# Designing a minibinder against a Carnobacteriaceae superoxide dismutase

A surface that mixes aromatic rings with charged groups poses a double problem: a binder must shield the rings from water without burying any charge that lacks a partner. The target here is a protein annotated as a Carnobacteriaceae superoxide dismutase, possibly a single domain of it, and the binder has 77 residues.

Target sequence: MYQVVTLFGEYEPWWFFEDWKEEIVSFEQFDSFSEANQNYHEKYIKLIGDYENYVTKKHYLTAFWNEEEKRYCEDCEDDIQLFHSIMLLKEEKPMEINHQVGSV

Starting binder: QRRRTAAEVTALVERVARRLLPFMPELRGPGFGASEESKRNLLKALRKEARISIRKNPGASEQQIVEILRARIRKGQ

Computed backbone of the complex, before any changes:
């Protein structure tokens, strides 16, 4: 099973703290990678148009943010950046991407 | 019962957060400290987690707090 997950919160998607699922906004499952990959990129294209900043790690973990979208964090004693994120996961874990590489 | 002062807590939080940077999932390979902005945002989040952990574990040493947070990071992977 593949998942396309959207998140909103105080952390980029790649940290996976124990309670990371508390930031989930949407959760969609797919039987095939092809369907999940298409869904991920559809969301990516919508978000890229709305946010000035983004970073992708491990191919399928992307955080989007605007600098002005912050929230006071009492535990930080400061304003903390808020992120909108998308992930494509396999069995709820980041995928390892194997590029076909000939013996070198 | 001896409590940490606010200044002592702030210093401990900073030390714990900086000690955790090497153990973040992306920080074990490519991508650690890729930009100064990303690093600042990560440190801010780690300071938050450290402050929470210190508050929940008032008798814990700096090393104990670091180990508690490392275990939470590993568990979420």
């Amino acid at each position: 099973m593949y998942q396309v997950v959207t998140l909103f919160g105080e952390y980029e998607p790649w940290w996976f703290f124990e309670d990371w699922k508390e930031e989930i906004v949407s959760f969609e499952q797919f039987d095939s990678f092809s369907e999940a990959n298409q869904n991920y990129h559809e969301k990516y294209i919508k978000l890229i148009g709305d946010y000035e900043n983004y970073v992708t790690k491990k191919h399928y973990l992307t955080a989007f943010w605007n600098e002005e979208e912050k929230r006071y964090c009492e535990d930080c004693e400061d304003d903390i950046q808020l992120f909108h994120s998308i992930m494509l996961l396999k069995e709820e874990k980041p995928m390892e991407i194997n590029h076909q590489v000939g013996s070198v | 019962q001896r409590r940490r002062t606010a200044a002592e807590v702030t210093a401990l939080v900073e030390r714990v957060a900086r000690r955790l940077l090497p153990f973040m999932p992306e920080l074990r390979g490519p991508g650690f400290g890729a930009s100064e902005e990303s690093k600042r945002n990560l440190l801010k989040a780690l300071r938050k987690e450290a402050r929470i952990s210190i508050r929940k574990n008032p008798g814990a040493s700096e090393q104990q707090i670091v180990e508690i947070l490392r275990a939470r990071i590993r568990k979420g992977q």

All structures and binding effects described here come from computer prediction, with nothing measured in a laboratory. Each variant is made from the running best and compared with it. Residues belong to the binder unless identified as the target's.

## Positions across the binder's helices

Q: Arg51 in helix 2 and Arg72 in helix 3 have no assignable contacts, since the starting design cannot be placed reliably. If Arg51 to Lys and Arg72 to Val were made, would binding suffer?

A: Yes, predicted binding suffers. This variant also lacks a reliable placement, so contacts cannot explain why.

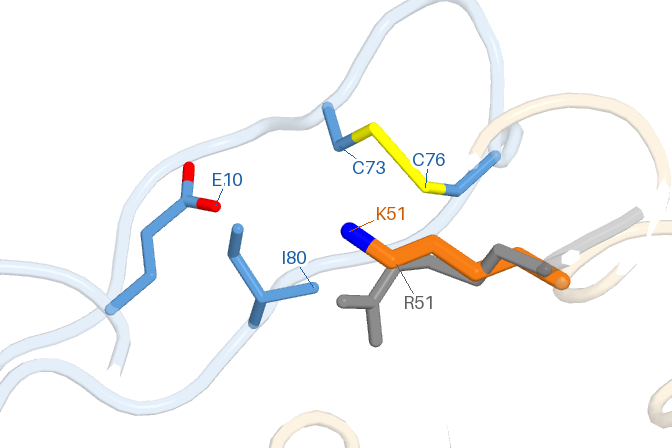
Arg51 to Lys near target Glu10, Cys73 and Ile80, with the old side chain overlaid in gray, the new one in orange and target residues in blue. Here and below, any dashes link polar atoms that lie close in one sampled model; the discussion ignores those that don't recur across predictions.

Q: Good or bad for binding: Pro25 to Leu in helix 1 and Glu37 to Arg in helix 2, again with no known starting contacts?

A: Very good, by prediction, and this becomes the running best. Leu25 rests against target Trp15, and Arg37 against target Trp65. Removing proline may steady the helix, and a positive charge may suit this acidic target, but neither mutation can be credited alone.

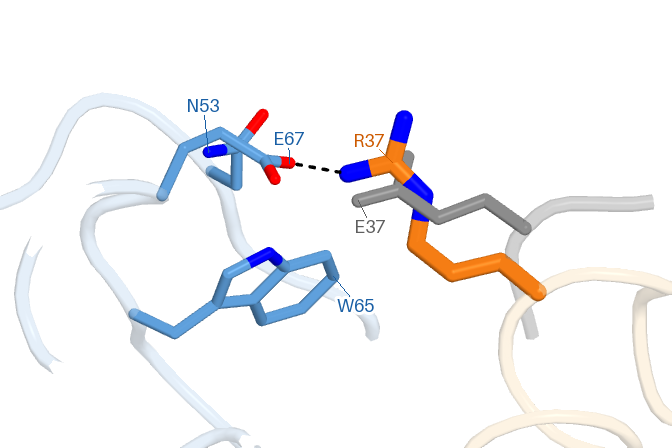
Glu37 to Arg with target Asn53, Trp65 and Glu67.

## The aromatic patch and its rim

Q: In helix 2, Asn41 touches target Phe83, while Glu49 hydrogen-bonds to target Tyr11 and touches target Phe17. Suppose Asn41 to Trp and Glu49 to Gln were present. Would the binder be poorer?

A: Yes, a far poorer one is predicted, with no dependable placement. Tryptophan may be too bulky here, though the other mutation could contribute.

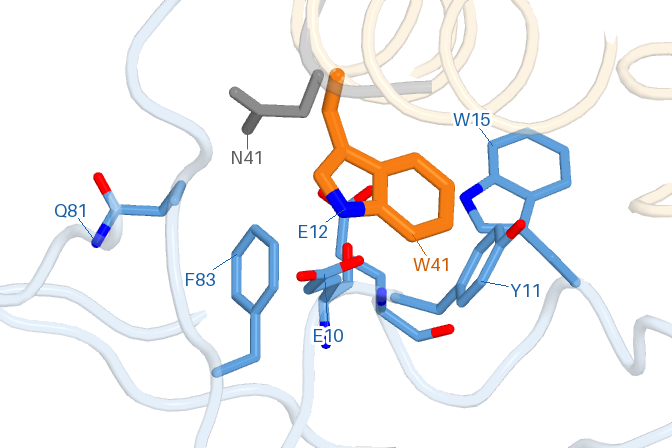
Asn41 to Trp, overlaid on the earlier pose near target Glu10, Gln81 and Phe83.

Q: Leu42 in helix 2 lies against target Trp15, and Lys75 in helix 3 forms a salt bridge with target Glu18. Would Leu42 to Met and Lys75 to Tyr make binding suffer?

A: Yes, modelled binding suffers greatly, and the pose becomes uncertain. Tyrosine cannot keep the charge pair, and flexible methionine may fit the ring less snugly.

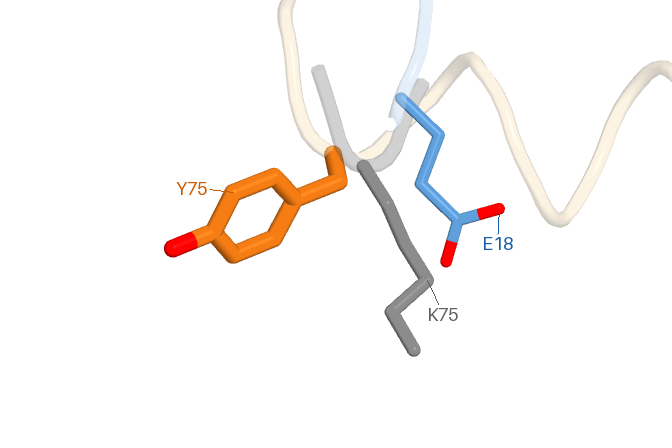
Lys75 to Tyr, overlaid on the earlier pose beside target Glu18.

Q: Met24 in helix 1 covers target Trp15 and Phe17, and Arg37 leans on target Trp65. Good or bad for binding: Met24 to Gln with Arg37 to Glu?

A: Very bad, in the prediction. Gln24 stays against target Trp15 and hydrogen-bonds to its backbone but leaves target Phe17. Glu37 only grazes target Trp65, and other contacts shift, with Ser38 losing its hydrogen bond to target Glu12. Repulsion between Glu37 and nearby target Glu67 is a plausible cause.

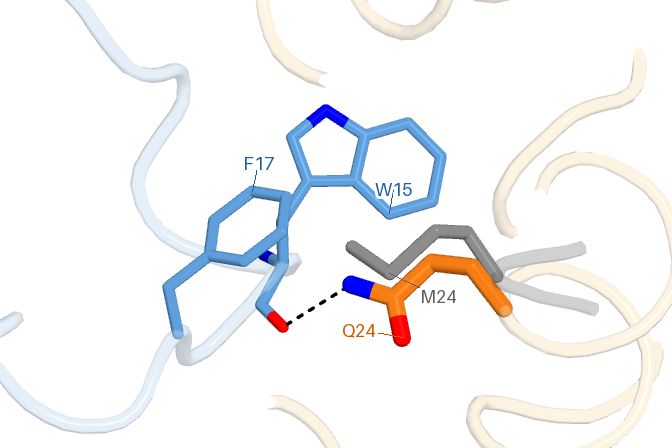
Met24 to Gln with target Trp15 and Phe17.

Q: In helix 2, Ser38 hydrogen-bonds to target Glu12, and Asn41 meets target Phe83. With Ser38 to Met and Asn41 to Leu, would the binder be poorer?

A: Yes, it is computed to be much poorer and finds no settled position. Both sites probably prefer compact polar groups to greasy ones.

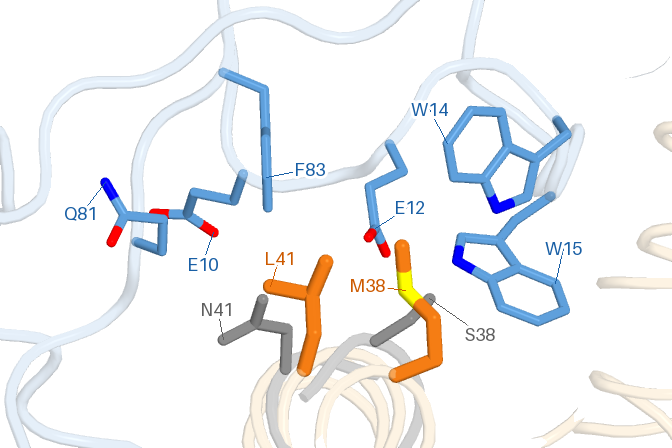
Ser38 to Met and Asn41 to Leu, overlaid on the earlier pose near target Glu12, Gln81 and Phe83.

Q: Thr10 in helix 1 brushes target Glu77, and Ala45 in helix 2 touches target Tyr11. If Thr10 to Ser and Ala45 to Phe were made, would binding suffer?

A: No, predicted binding improves, and both mutations are carried forward. Ser10 keeps the faint contact, while Phe45 reaches target Glu10, Tyr11, Phe17 and Ile80. Glu49 loses its contacts with those rings, but Arg47 gains a salt bridge to target Asp78 and Arg51 meets target Glu77. The new ring probably fills space that alanine leaves empty, although its effect is not isolated.

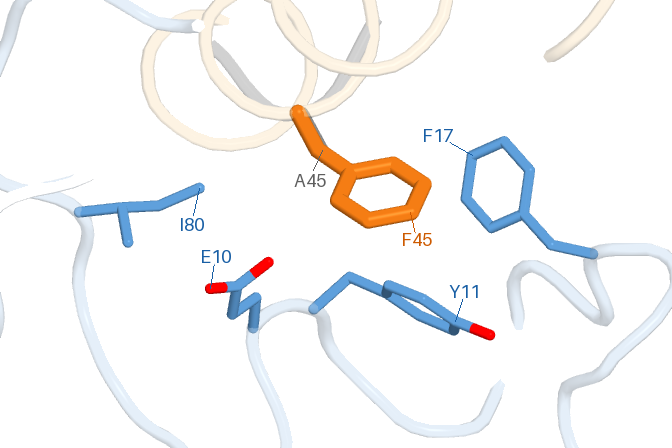
Ala45 to Phe among target Glu10, Tyr11, Phe17 and Ile80.

Q: Leu42 now contacts target Trp15 and Phe17, and Arg55, farther along helix 2, pairs with target Asp75. Good or bad for binding: Leu42 to Phe with Arg55 to Trp?

A: Bad, as modelled. The binder sits differently, with Phe42 adding target Tyr11 and Trp55 making no lasting contact. The extra aromatic packing apparently fails to offset the altered pose and lost salt bridge.

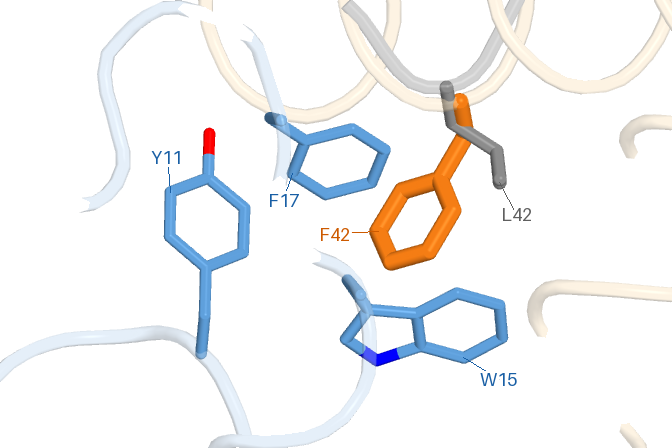
Leu42 to Phe near target Tyr11, Trp15 and Phe17, with the old binder overlaid on the new pose.

## Helix 2 and the target's carboxylates

Q: Arg47 and Arg55 form salt bridges with target Asp78 and Asp75, respectively. Suppose Arg47 to Gly and Arg55 to His were present. Would the binder be poorer?

A: Yes, far poorer by prediction, with no trustworthy pose. Neither replacement is likely to keep a salt bridge, and glycine may also loosen the helix.

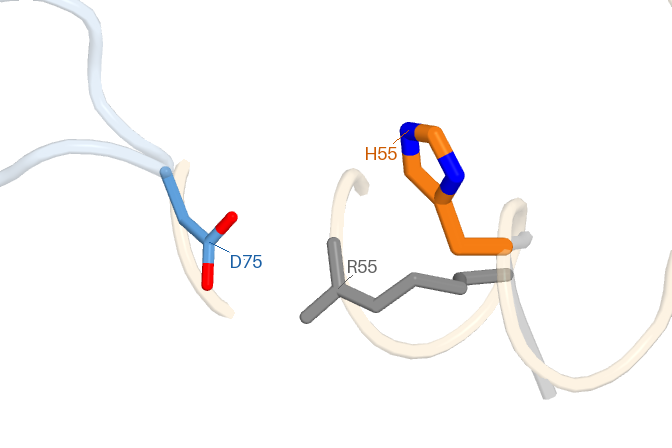
Arg55 to His, overlaid on the earlier pose beside target Asp75.

Q: Arg47 pairs with target Asp78, while Arg51 pairs with target Glu77 and hydrogen-bonds to the backbone of target Asp75. If Arg47 to Asn and Arg51 to His were made, would binding suffer?

A: Yes, computed binding falls sharply, and the placement is unresolved. Shorter, largely neutral side chains probably cannot hold this acidic stretch.

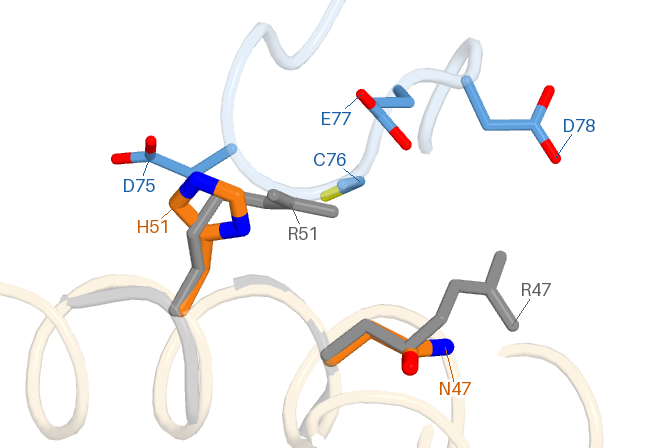
Arg47 to Asn and Arg51 to His, overlaid on the earlier pose near target Asp75, Glu77 and Asp78.

Q: Asn41 now hydrogen-bonds to the backbone of target Glu10 and Gln81. Lys48 pairs with target Glu10 and lies along target Cys73 and Asp75. Good or bad for binding: Asn41 to Ser with Lys48 to Leu?

A: Very bad, in a prediction that yields no clear pose. Serine may be too short to bridge the backbone groups, and leucine offers no charge.

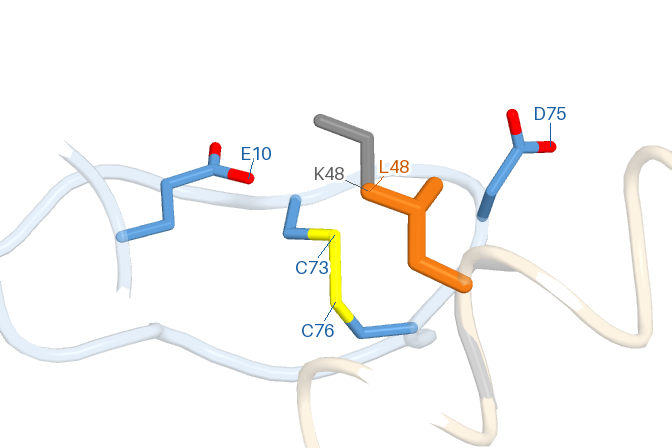
Lys48 to Leu, overlaid on the earlier pose near target Glu10, Cys73 and Asp75.

## Helix 1 and the loops

Q: Met24 covers target Trp15 and Phe17. The terminal Gln77 hydrogen-bonds to the backbone of target Trp15 and Phe16, and through its own backbone to target Lys93. Would Met24 to Leu and Gln77 to Ser make a poorer binder?

A: Yes, a much poorer one is expected, and it cannot be placed with confidence. Serine probably lacks glutamine's reach, and branched leucine may fit the rings differently.

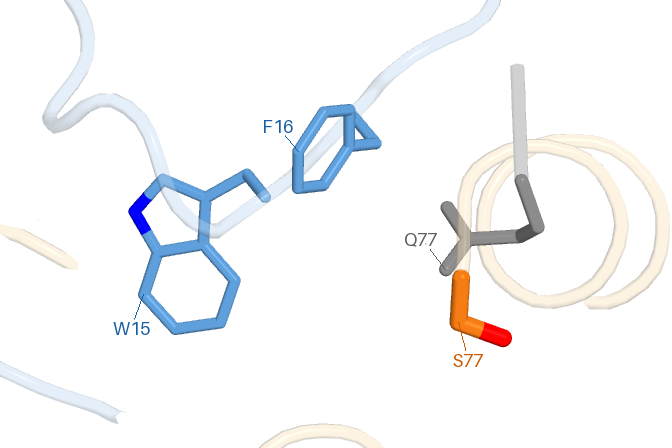
Gln77 to Ser with target Trp15 and Phe16.

Q: Arg28 in helix 1 hydrogen-bonds to the backbone of target Trp14 and touches target Trp15. In the following loop, the Gly33 backbone bonds to target Lys57. If Arg28 to Gln and Gly33 to Asn were made, would binding suffer?

A: No, modelled binding improves, making this the running best. Both positions keep those contacts, and Gln28 adds a hydrogen bond to target Lys58. Lys44 and Arg47 gain contacts with target Cys76, while Phe32 loses a backbone bond to target Lys57. A neutral amide may suit the target's lysines better than arginine does, though Asn33 could also contribute.

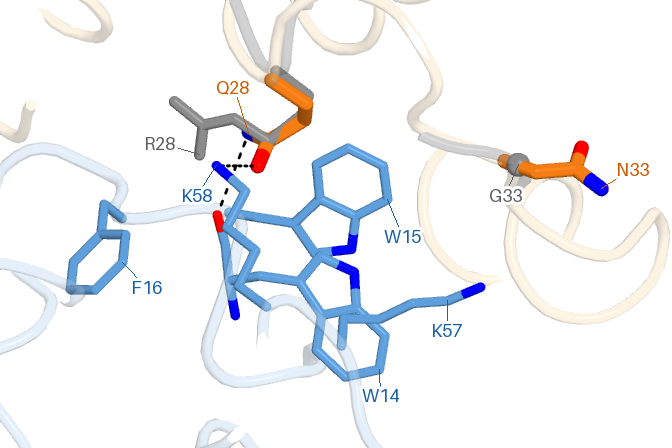
Arg28 to Gln and Gly33 to Asn with target Trp14, Trp15, Lys57 and Lys58.

## Around target Asp75

Q: Lys48 pairs with target Glu10, and Arg51 engages target Asp75 and Glu77. Good or bad for binding: Lys48 to Arg with Arg51 to Val?

A: Very bad, as computed, leaving no credible pose. Valine cannot make arginine's polar contacts, which seems the likelier cause, but the larger Arg48 may also crowd its site.

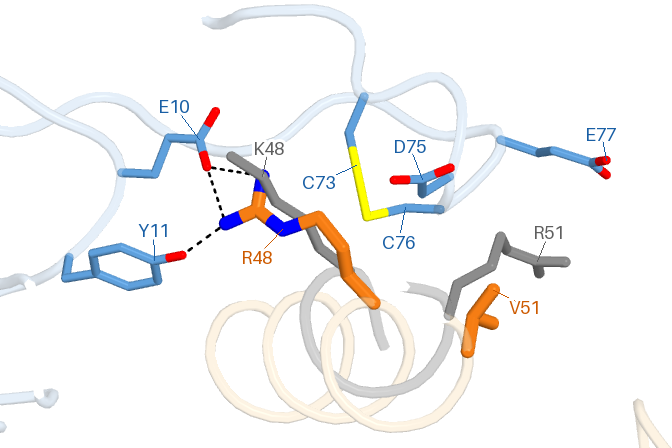
Lys48 to Arg and Arg51 to Val with target Glu10, Asp75 and Glu77.

Q: Arg51 and Arg55 form salt bridges with target Glu77 and Asp75, respectively. Suppose Arg51 to Lys and Arg55 to Gln were present. Would the binder be poorer?

A: Yes, a poorer one is predicted. Lys51 merely rests on target Asp75, and Gln55 has no stable partner. Phe45 also leaves target Glu10, and Arg47 loses its bond to the backbone of target Cys76. Arginine's forked tip may matter at position 51, alongside the charge at 55.

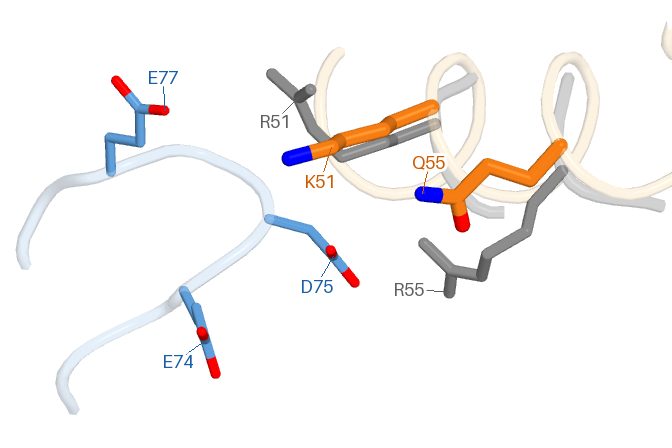
Arg51 to Lys and Arg55 to Gln with target Glu74, Asp75 and Glu77.

## Helices 1 and 3

Q: Gln28 hydrogen-bonds to target Trp14 and Lys58, and Gly76 in helix 3 skims target Phe16, Phe17, Glu18 and Trp20. If Gln28 to Ile and Gly76 to Val were made, would binding suffer?

A: Yes, predicted binding suffers severely, and no firm placement emerges. Isoleucine's side chain cannot hydrogen-bond, and valine may clash where glycine fits.

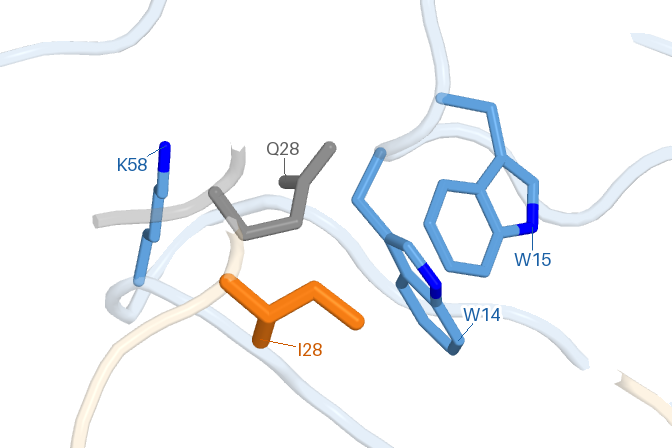
Gln28 to Ile with target Trp14, Trp15 and Lys58.

Q: Met24 lies on target Trp15 and Phe17, while Arg70 in helix 3 has no consistent contact. Good or bad for binding: Met24 to Gln with Arg70 to Lys?

A: Neither, by prediction, so the running best stays. Gln24 trades target Phe17 for a backbone bond to target Trp15, while Gln28 and Arg47 lose their bonds to the target backbone. This tolerance suggests that Arg37 to Glu drives the loss in the earlier Gln24 variant, although the surrounding sequence differs.

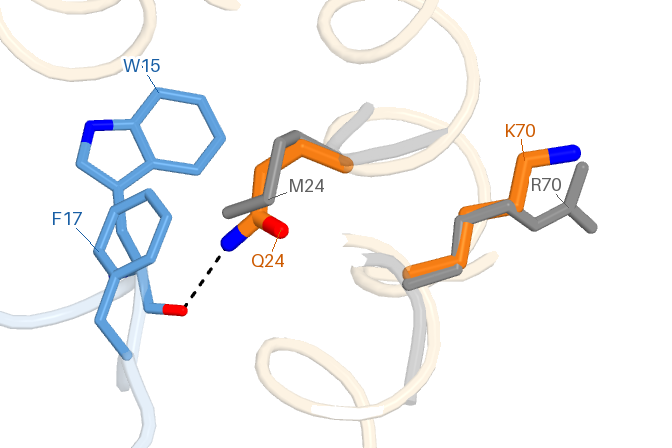
Met24 to Gln and Arg70 to Lys, with target Trp15 and Phe17.

## The interface as a whole

The best design overall carries Thr10 to Ser, Pro25 to Leu, Arg28 to Gln, Gly33 to Asn, Glu37 to Arg and Ala45 to Phe. It is predicted to bind far better than the start, with a confidently modelled interface.

Best design: QRRRTAAEVSALVERVARRLLPFMLELQGPGFNASERSKRNLLKFLRKEARISIRKNPGASEQQIVEILRARIRKGQ

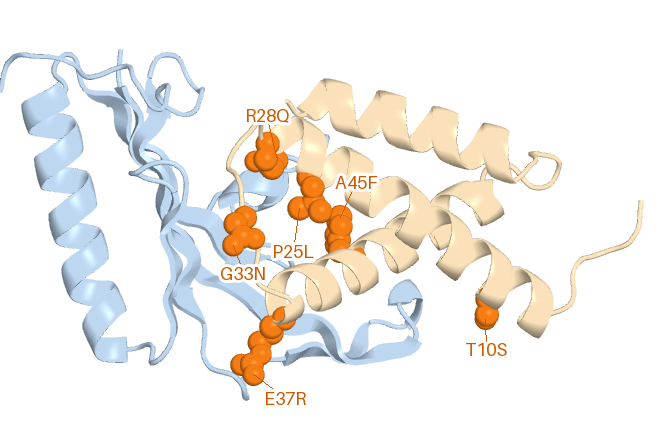
The whole complex, with the target pale blue, the binder pale orange and side chains that differ from the start as orange spheres.

The predictions favor hydrophobic cover over target Tyr11, Trp15 and Phe17, supplied by Leu25, Phe32, Leu42, Phe45, Leu46 and Ile73, with either methionine or glutamine at position 24. They also favor long positive side chains along helix 2: Lys44, Arg47, Lys48, Arg51 and Arg55 face target Glu10, Asp75, Glu77 and Asp78. Elsewhere, Arg37 pairs with target Glu67 and Arg72 with target Glu18, while neutral, polar Gln28, Ser38, Asn41 and Gln77 supply hydrogen bonds.

Because the mutations come in pairs, individual roles remain inferences. The predictions argue against removing helix 2's positive charges, replacing hydrogen-bonding side chains with greasy or shorter ones, and adding bulk at positions 41 and 76.